# Shaping a nanobody against a BON domain-containing protein

The target is a BON domain-containing protein from Actinoplanes missouriensis, and the sequence used here may be a single domain of it. The binding site lies mostly on β-strands, where hydrophobic side chains sit among charged and polar ones.

Target sequence: MRLTLASIAAAGEAITGNDAEEMISSIRAAFAAESEIEHVSVRIRTGFIAVGIFTVAAETARTNSCIRGVLERLGFANYSIRNVPLPEVVLEENSR

Starting binder, a 124-residue nanobody (VHH): QVQLQESGGGLVQAGGSLKLSCTASGLTDDILAMGWFRQIARKKREFVASIMWDNGRTNYLDSVKGRFIISRDDAKNTLYLQMNSLKPEDTAVYYCAALTLLLDYDDVDYDVYWGQGTQVTVSS

Predicted starting complex, target first:
Amino acid sequence: MRLTLASIAAAGEAITGNDAEEMISSIRAAFAAESEIEHVSVRIRTGFIAVGIFTVAAETARTNSCIRGVLERLGFANYSIRNVPLPEVVLEENSR
Amino acid sequence: QVQLQESGGGLVQAGGSLKLSCTASGLTDDILAMGWFRQIARKKREFVASIMWDNGRTNYLDSVKGRFIISRDDAKNTLYLQMNSLKPEDTAVYYCAALTLLLDYDDVDYDVYWGQGTQVTVSS
Repeated sequence: MRLTLASIAAAGEAITGNDAEEMISSIRAAFAAESEIEHVSVRIRTGFIAVGIFTVAAETARTNSCIRGVLERLGFANYSIRNVPLPEVVLEENSR
Repeated sequence: QVQLQESGGGLVQAGGSLKLSCTASGLTDDILAMGWFRQIARKKREFVASIMWDNGRTNYLDSVKGRFIISRDDAKNTLYLQMNSLKPEDTAVYYCAALTLLLDYDDVDYDVYWGQGTQVTVSS
């Protein structure tokens, strides 16, 4: 399991109420269409949207490309992506 | 921001069972996931099981699948690990961990919080 964090710059306005729920639902639905994505957590803040993206086990480059594709399809142009080093299973010999 | 307290470790014979608990306190609304890790003597710490906090999806180390069950009680902010059919190879210090979002003004980061660990010893 891997976590990737996305920070999406929101255009200056507070997103509240039904608009916030619609935004969260749209983000979740777009990521749910991708087979590599296990789960996403969305938190809306003033000035940005935080997305935690959980993936099964994939190359970092492929995961980032998938996430960028989703965010751009949603119309987000101003975002950053950070891969998070989770504590991992340390296999004594063979991995995977 | 998050404090974790483990309990439930001890000595048990092979084939036996134990249930570990981990209570989270503090700013628990930002928890994304929790999990159990173990450190076997002279080895690196290894992942055992995790649960996603928002949807309850679980993941397990292959060698514990079918024997260990991770669960949570949201009302008590408590994570559990039911360990069945224990083997001497399961002897380790077990650590609870919480993965949290760290939300700063215009940035997103993460933190990991660890408990102090609880010893599980499985005798032959």

Residues are numbered sequentially along each chain, not by an antibody convention. No binder here has been made or tested, so all structures and binding effects are predictions. Each candidate is built on, and compared with, the best sequence so far, called the working design.

## 1. Y105L

The binder's Tyr105, in CDR3, only grazes target Phe48. The Y105L variant is predicted to bind about as strongly as the working design and is not kept. Leucine makes the same marginal contact, which suggests that the ring contributes little.

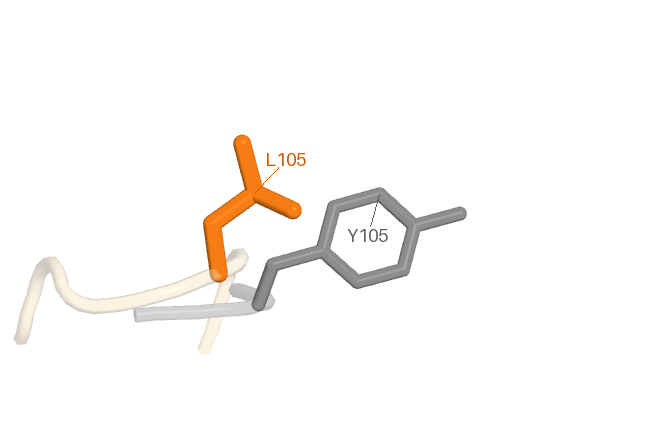
Y105L, with the old side chain gray and the new one orange; target residues, blue in close-ups, are too distant to appear here. Each close-up shows one of several predicted models, with close polar atoms joined by dashes; only those that persist from model to model count as bonds in the text.

## 2. D29I

Asp29 in CDR1 makes slight contact with target Arg43. The candidate is D29I, and it is modelled as about as tight a binder as the working design, which stays. Isoleucine finds no lasting partner, so its hydrophobic surface probably goes unused.

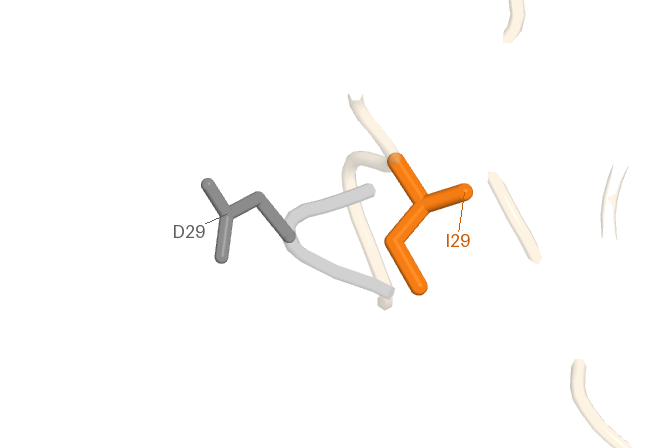
D29I, with no target residue near enough to draw.

## 3. Y105I

Y105I returns to the CDR3 tyrosine that brushes target Phe48. The change seems to do nothing for predicted binding and is dropped. Isoleucine, like leucine, only skims Phe48, as expected of a peripheral position.

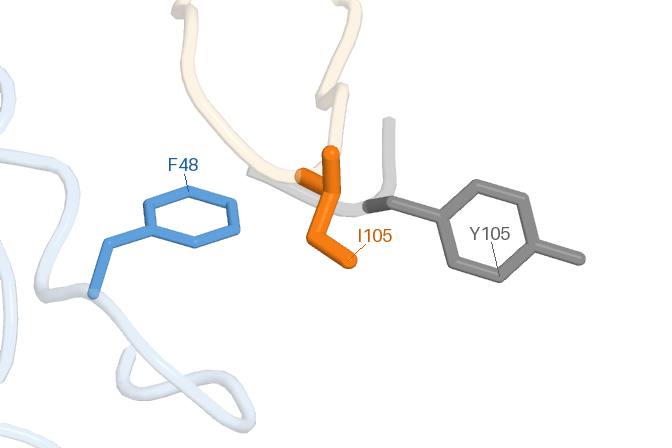
Y105I beside target Phe48.

## 4. Y110D

Tyr110 in CDR3 rests against target Leu5 and Val84. Y110D is a predicted setback, so tyrosine stays. The variant cannot be placed reliably on the target, plausibly because a small, charged side chain is poor cover for a hydrophobic patch.

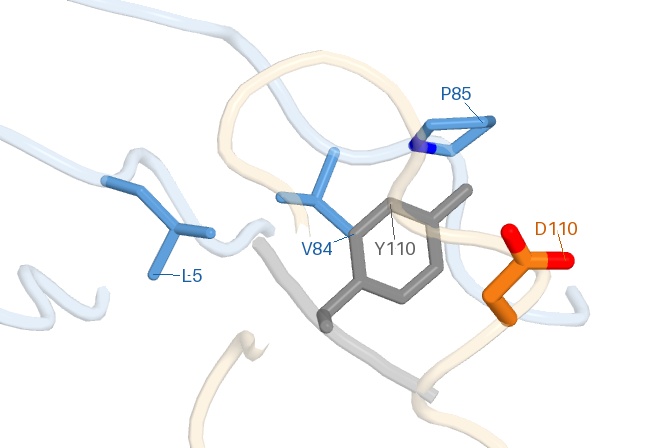
Y110D laid onto the earlier design's pose, with target Leu5, Val84 and Pro85.

## 5. L99F

Leu99 in CDR3 lies against target Leu3 and Phe54. The sequence containing L99F is computed to bind more loosely and is set aside. No dependable binding arrangement emerges. Both residues are hydrophobic, so the larger, flat ring may simply not fit.

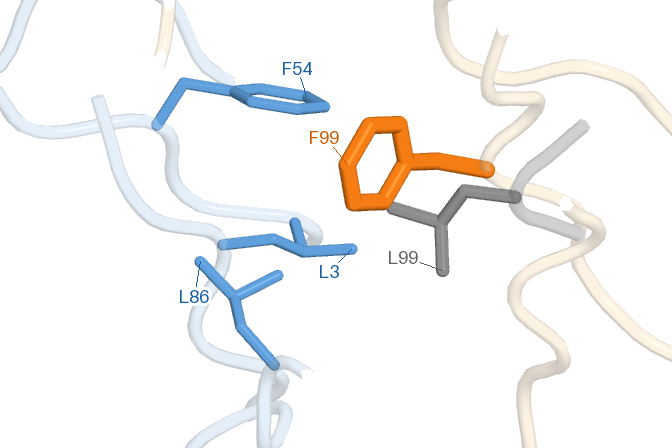
L99F with target Leu3, Phe54 and Leu86.

## 6. D109T

Asp109 in CDR3 forms a salt bridge with target Arg82. In the prediction, the D109T variant seems to bind about as strongly as the working design, which is retained. Threonine leans against Arg82, while binder Leu32 loses its packing with target Phe54. The charge pair appears dispensable in this design.

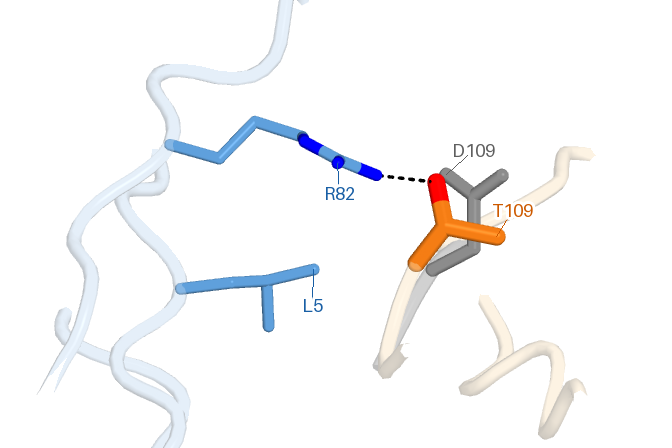
D109T with target Leu5 and Arg82.

## 7. V108W

Val108 in CDR3 nestles among target Leu5, Ser7, Phe48 and Ala50. The mutation evaluated is V108W, and the result is a predicted looser binder, so valine stays. The modelled complex becomes uncertain. A likely reason is that tryptophan overfills a space suited to a compact side chain.

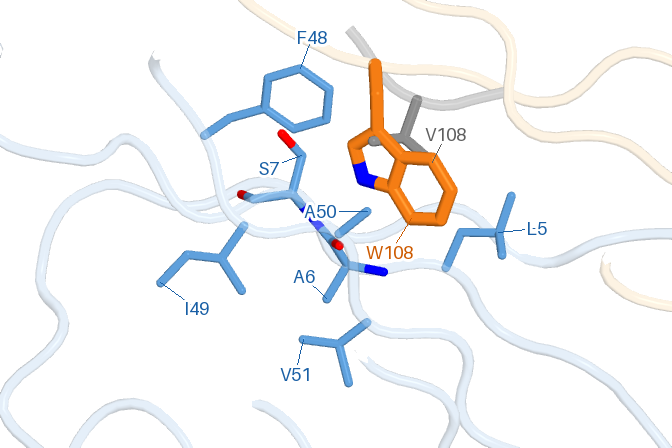
V108W among target Leu5, Ser7, Phe48, Ala50 and their neighbours.

## 8. L101W

Leu101 in CDR3 only just reaches target Leu5 and Arg43. The L101W change seems to help predicted binding, and this candidate becomes the working design.

Tryptophan spreads across target Ser41, Arg43, Ala50, Val51 and Gly52. Binder Asp30 also gains contact with target Arg43, and binder Leu103 with target Ala50. Small residues such as serine, alanine and glycine can leave a shallow hollow on a sheet, and the broad indole ring probably fills space that leucine leaves open.

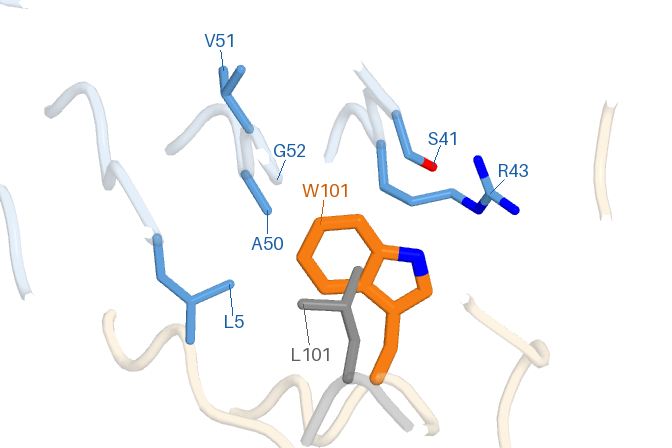
L101W with target Leu5, Ser41, Arg43, Ala50, Val51 and Gly52.

## 9. L32Y/N55A/D107Y

Leu32 in CDR1 contacts target Phe54, Asn55 in CDR2 lies against target His39 and hydrogen-bonds to it, and Asp107 in CDR3 grazes target Phe48. L32Y/N55A/D107Y is predicted to be a large setback and is discarded. No trustworthy complex is obtained. Alanine cannot make the side-chain hydrogen bond, and either tyrosine could crowd the interface, but these effects cannot be separated.

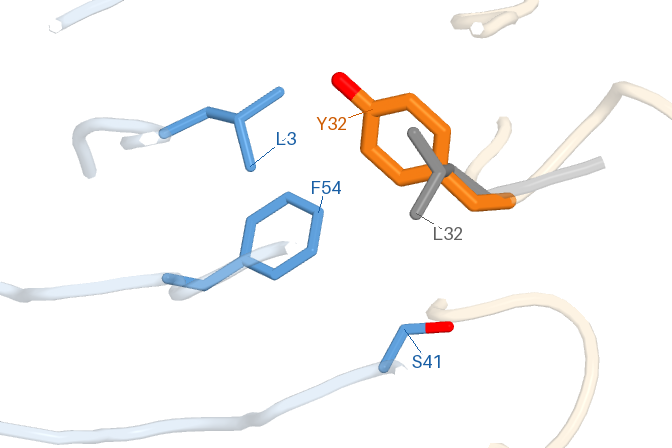
L32Y laid onto the earlier design's pose, with target Leu3, Ser41 and Phe54.

## 10. D109Q

D109Q revisits the CDR3 aspartate paired with target Arg82. This sequence is expected to bind more loosely than the working design and is not kept. Glutamine hardly engages Arg82, and binder Asp30 loses contact with target Arg43. Threonine also removes the charge, without penalty in the starting design, so the lost salt bridge does not by itself explain the result.

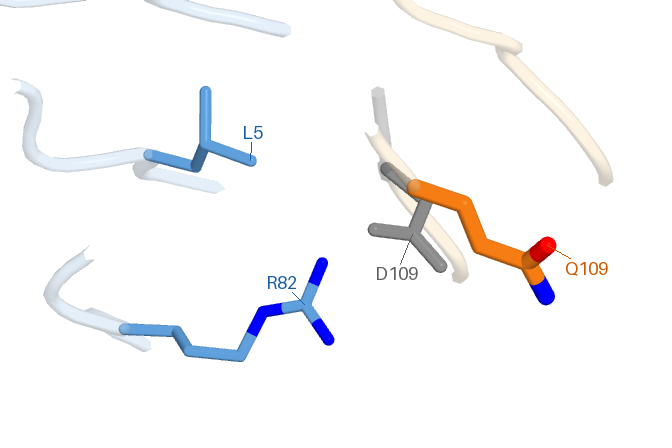
D109Q with target Leu5 and Arg82.

## 11. M52I

Met52 in CDR2 touches target Met1, His39 and Phe54. The M52I variant is predicted to bind more strongly than the working design and replaces it.

Isoleucine keeps the same partners. Binder Ala33 now meets target Phe54, and binder Tyr110 meets target Arg82, while binder Asp30, Leu99 and Trp101 lose contact with target Arg43, Phe54 and Gly52, respectively. This exchange offers no clear explanation, though a stiffer, β-branched side chain may give up less freedom on binding than methionine does.

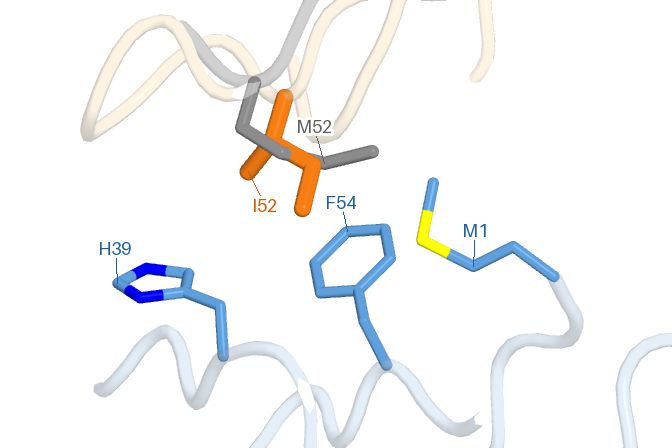
M52I with target Met1, His39 and Phe54.

## 12. Y110W

Binder Tyr110 now lies against target Leu5, Arg82 and Val84. The candidate is Y110W, and its computed binding is about as tight as that of the working design, which stands. Tryptophan keeps those partners and adds target Pro85, while binder Arg57 loses its hydrogen bond to the backbone of target Glu38. Taken with Y110D, this suggests that the patch needs nonpolar cover, which either ring supplies.

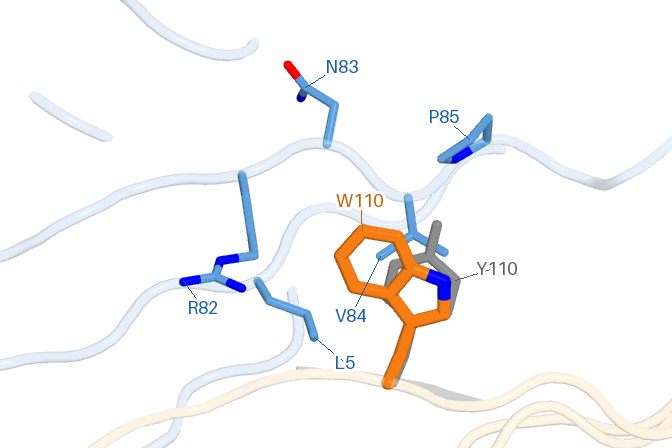
Y110W with target Leu5, Arg82, Asn83, Val84 and Pro85.

## 13. A33L/L103F/V112E

Ala33 in CDR1 touches target Phe54. In CDR3, Leu103 contacts target Arg43, Arg45 and Ala50, while Val112 has no stable partner. The A33L/L103F/V112E change seems to help in the prediction, and all three mutations enter the working design.

Leu33 extends its reach to target Met1, Phe103 adds target Phe48, and Glu112 brushes target Pro87. Binder Val108 gains a backbone hydrogen bond to target Arg82 but leaves Phe48. Binder Leu99 loses contact with target Leu3, and binder Arg57 loses its hydrogen bond to the target's Glu38 backbone. Fuller hydrophobic coverage at positions 33 and 103 is a plausible cause, although no mutation is tested alone.

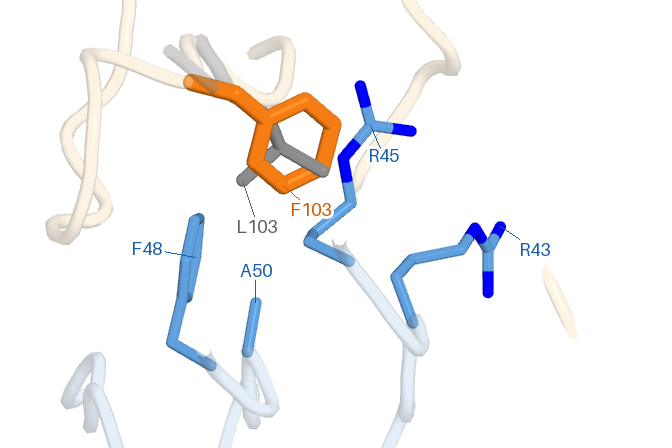
L103F with target Arg43, Arg45, Phe48 and Ala50.

## 14. I52W/V108I/D109W

Binder Ile52 contacts target Met1, His39 and Phe54. Binder Val108 sits against target Leu5, Ala6, Ser7 and Ala50 and makes a backbone hydrogen bond to Arg82, the salt-bridge partner of binder Asp109. I52W/V108I/D109W is likely a setback for modelled binding and is dropped.

The nanobody shifts on the target. Trp52 lacks the Met1 contact, Ile108 lacks the hydrogen bond, and Trp109 lies against target Arg82 and Val84. New interactions appear, including a salt bridge from binder Arg45 to target Glu88, but the one from binder Asp54 to target Arg43 is lost, as is the contact of framework Phe37 with target Pro87. The combined bulk may push the binder out of place.

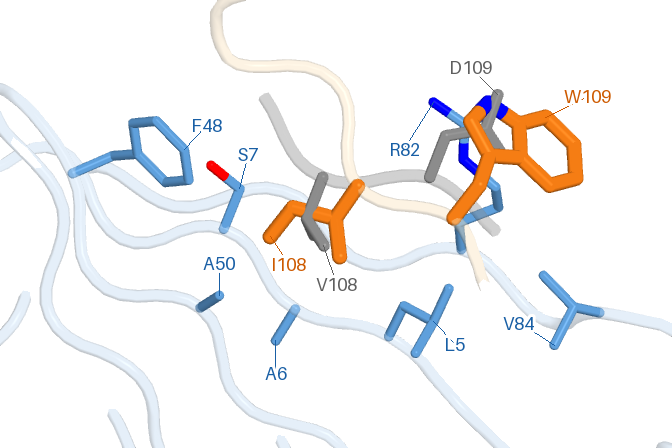
V108I/D109W with target Leu5, Ala6, Ser7, Phe48, Ala50, Arg82 and Val84.

## 15. R57K

Arg57 in CDR2 lies against target Glu38 and forms a salt bridge with it. The sequence containing R57K is predicted to bind with essentially unchanged tightness, and arginine stays. Lysine keeps the contact without the salt bridge, which suggests that this pairing adds little.

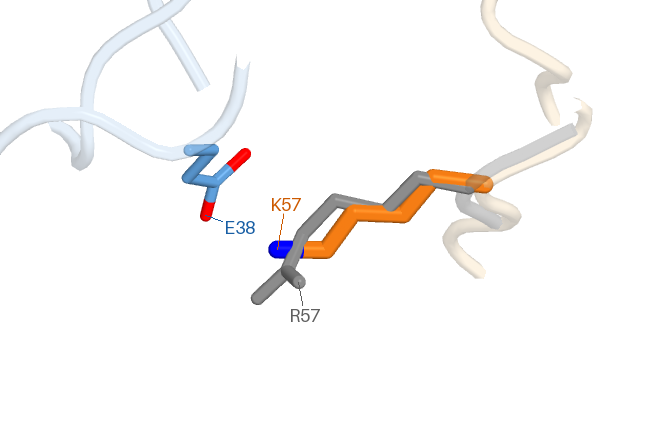
R57K beside target Glu38.

## 16. L32V/D54T/D109W

Binder Leu32 now only skims target Leu3, Leu5 and Phe54. Asp54 in CDR2 hydrogen-bonds to target Ser41 and pairs with target Arg43, while binder Asp109 pairs with target Arg82. The L32V/D54T/D109W variant is computed to bind far less strongly than the working design and is rejected. It has no reliable placement on the target. Losing the Asp54 interactions is a reasonable suspect, but either of the other mutations could contribute.

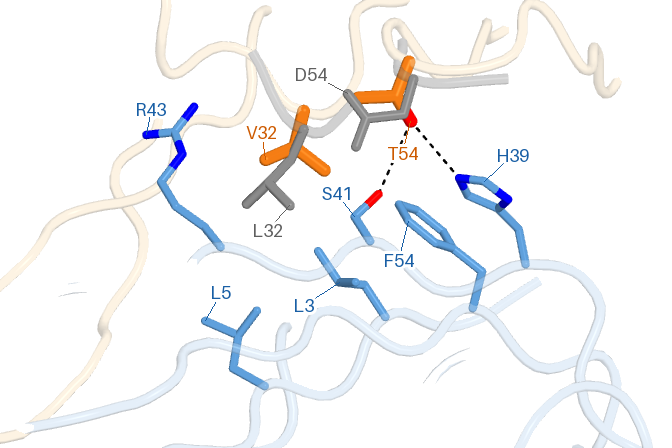
L32V/D54T with target Leu3, Leu5, His39, Ser41, Arg43 and Phe54.

## 17. L102D

Leu102 in CDR3 makes no persistent contact with the target. The candidate is L102D, and it is predicted to be about as tight a binder as the working design, which stays. Aspartate also finds no partner, which probably explains the tolerance. Elsewhere, binder Val108 regains target Phe48 but loses its hydrogen bond to target Arg82, and binder Asp109 loses its packing against that arginine.

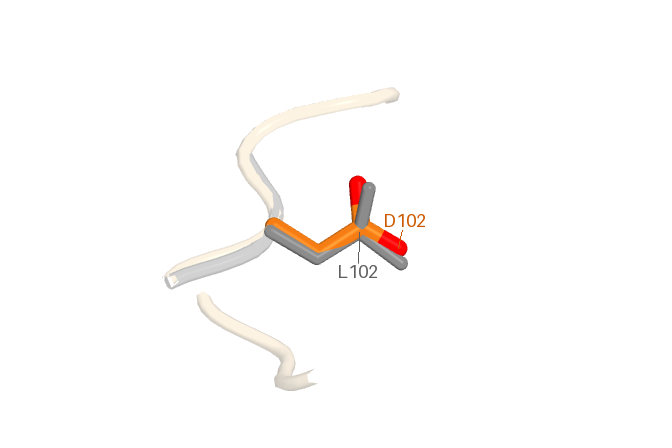
L102D, with no target residue within drawing distance.

## 18. D106G

Asp106 in CDR3 makes a backbone hydrogen bond to target Ser7. The D106G change seems to do nothing for computed binding and is not adopted. Glycine preserves the bond, presumably because it needs no side chain. Binder Leu32, Leu33 and Val108 gain contact with target Leu5, Leu86 and Phe48, respectively, without evident benefit.

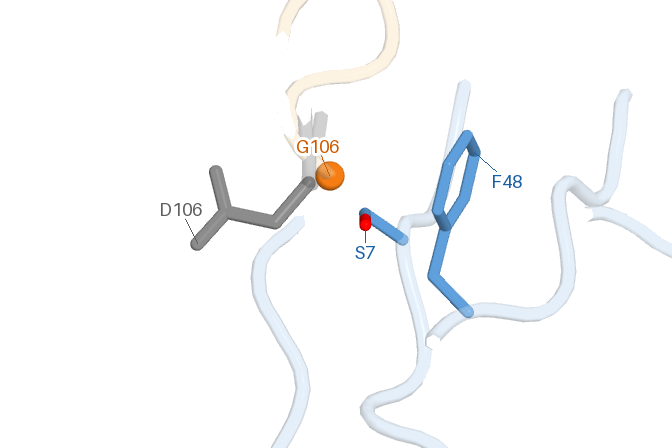
D106G with target Ser7 and Phe48.

## 19. D109G

Binder Asp109 rests against target Arg82 and forms a salt bridge with it. D109G is likely a wash for predicted binding, so aspartate remains. Glycine makes only faint contact with target Leu5 and Arg82, again suggesting that the salt bridge is not essential.

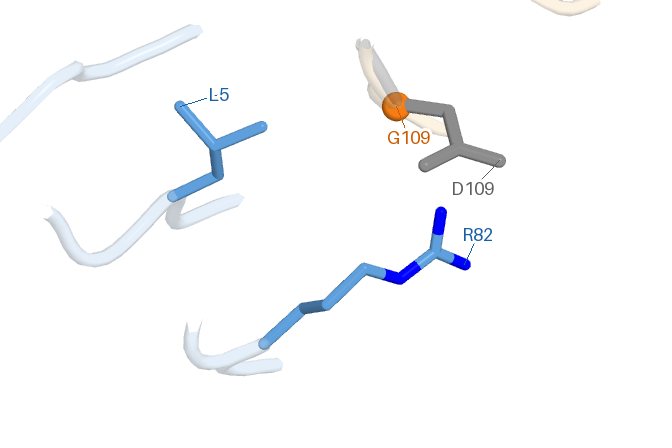
D109G with target Leu5 and Arg82.

## The final design and what the target wants

The best design overall is candidate 13, which carries A33L/M52I/L101W/L103F/V112E. It is predicted to bind far better than the starting nanobody, and its interface is modelled with confidence.

Final sequence: QVQLQESGGGLVQAGGSLKLSCTASGLTDDILLMGWFRQIARKKREFVASIIWDNGRTNYLDSVKGRFIISRDDAKNTLYLQMNSLKPEDTAVYYCAALTWLFDYDDVDYDEYWGQGTQVTVSS

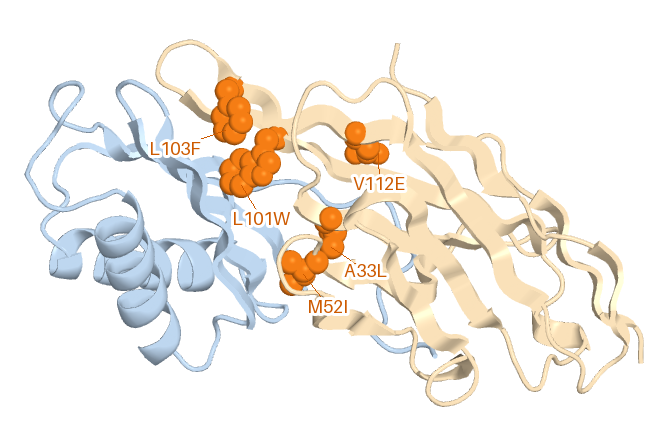
The final complex, with the target pale blue, the binder pale orange and the side chains that differ from the start as orange spheres.

The predictions favor hydrophobic side chains matched in size to each part of the target's sheet. The clearest cases are tryptophan at binder position 101, over target Ser41, Arg43, Ala50 and Val51, and isoleucine at 52, against target Met1, His39 and Phe54. Binder Leu33 and Phe103 extend this cover, though they are supported only as a set with Glu112. Binder position 110 favors an aromatic ring over target Leu5 and Val84, while leucine at 99 and valine at 108 fare better than the aromatics tried there.

Among the binder's polar residues, Asp54 and Asn55, which engage target Ser41, Arg43 and His39, seem worth preserving, although the evidence comes from combined mutations. The salt bridges from binder positions 57 and 109 appear less important, and positions 29, 102, 105 and 106 tolerate the substitutions tried without gain. The predictions argue against aspartate at 110, phenylalanine at 99, tryptophan at 108, glutamine at 109, and enlarging 52, 108 and 109 together.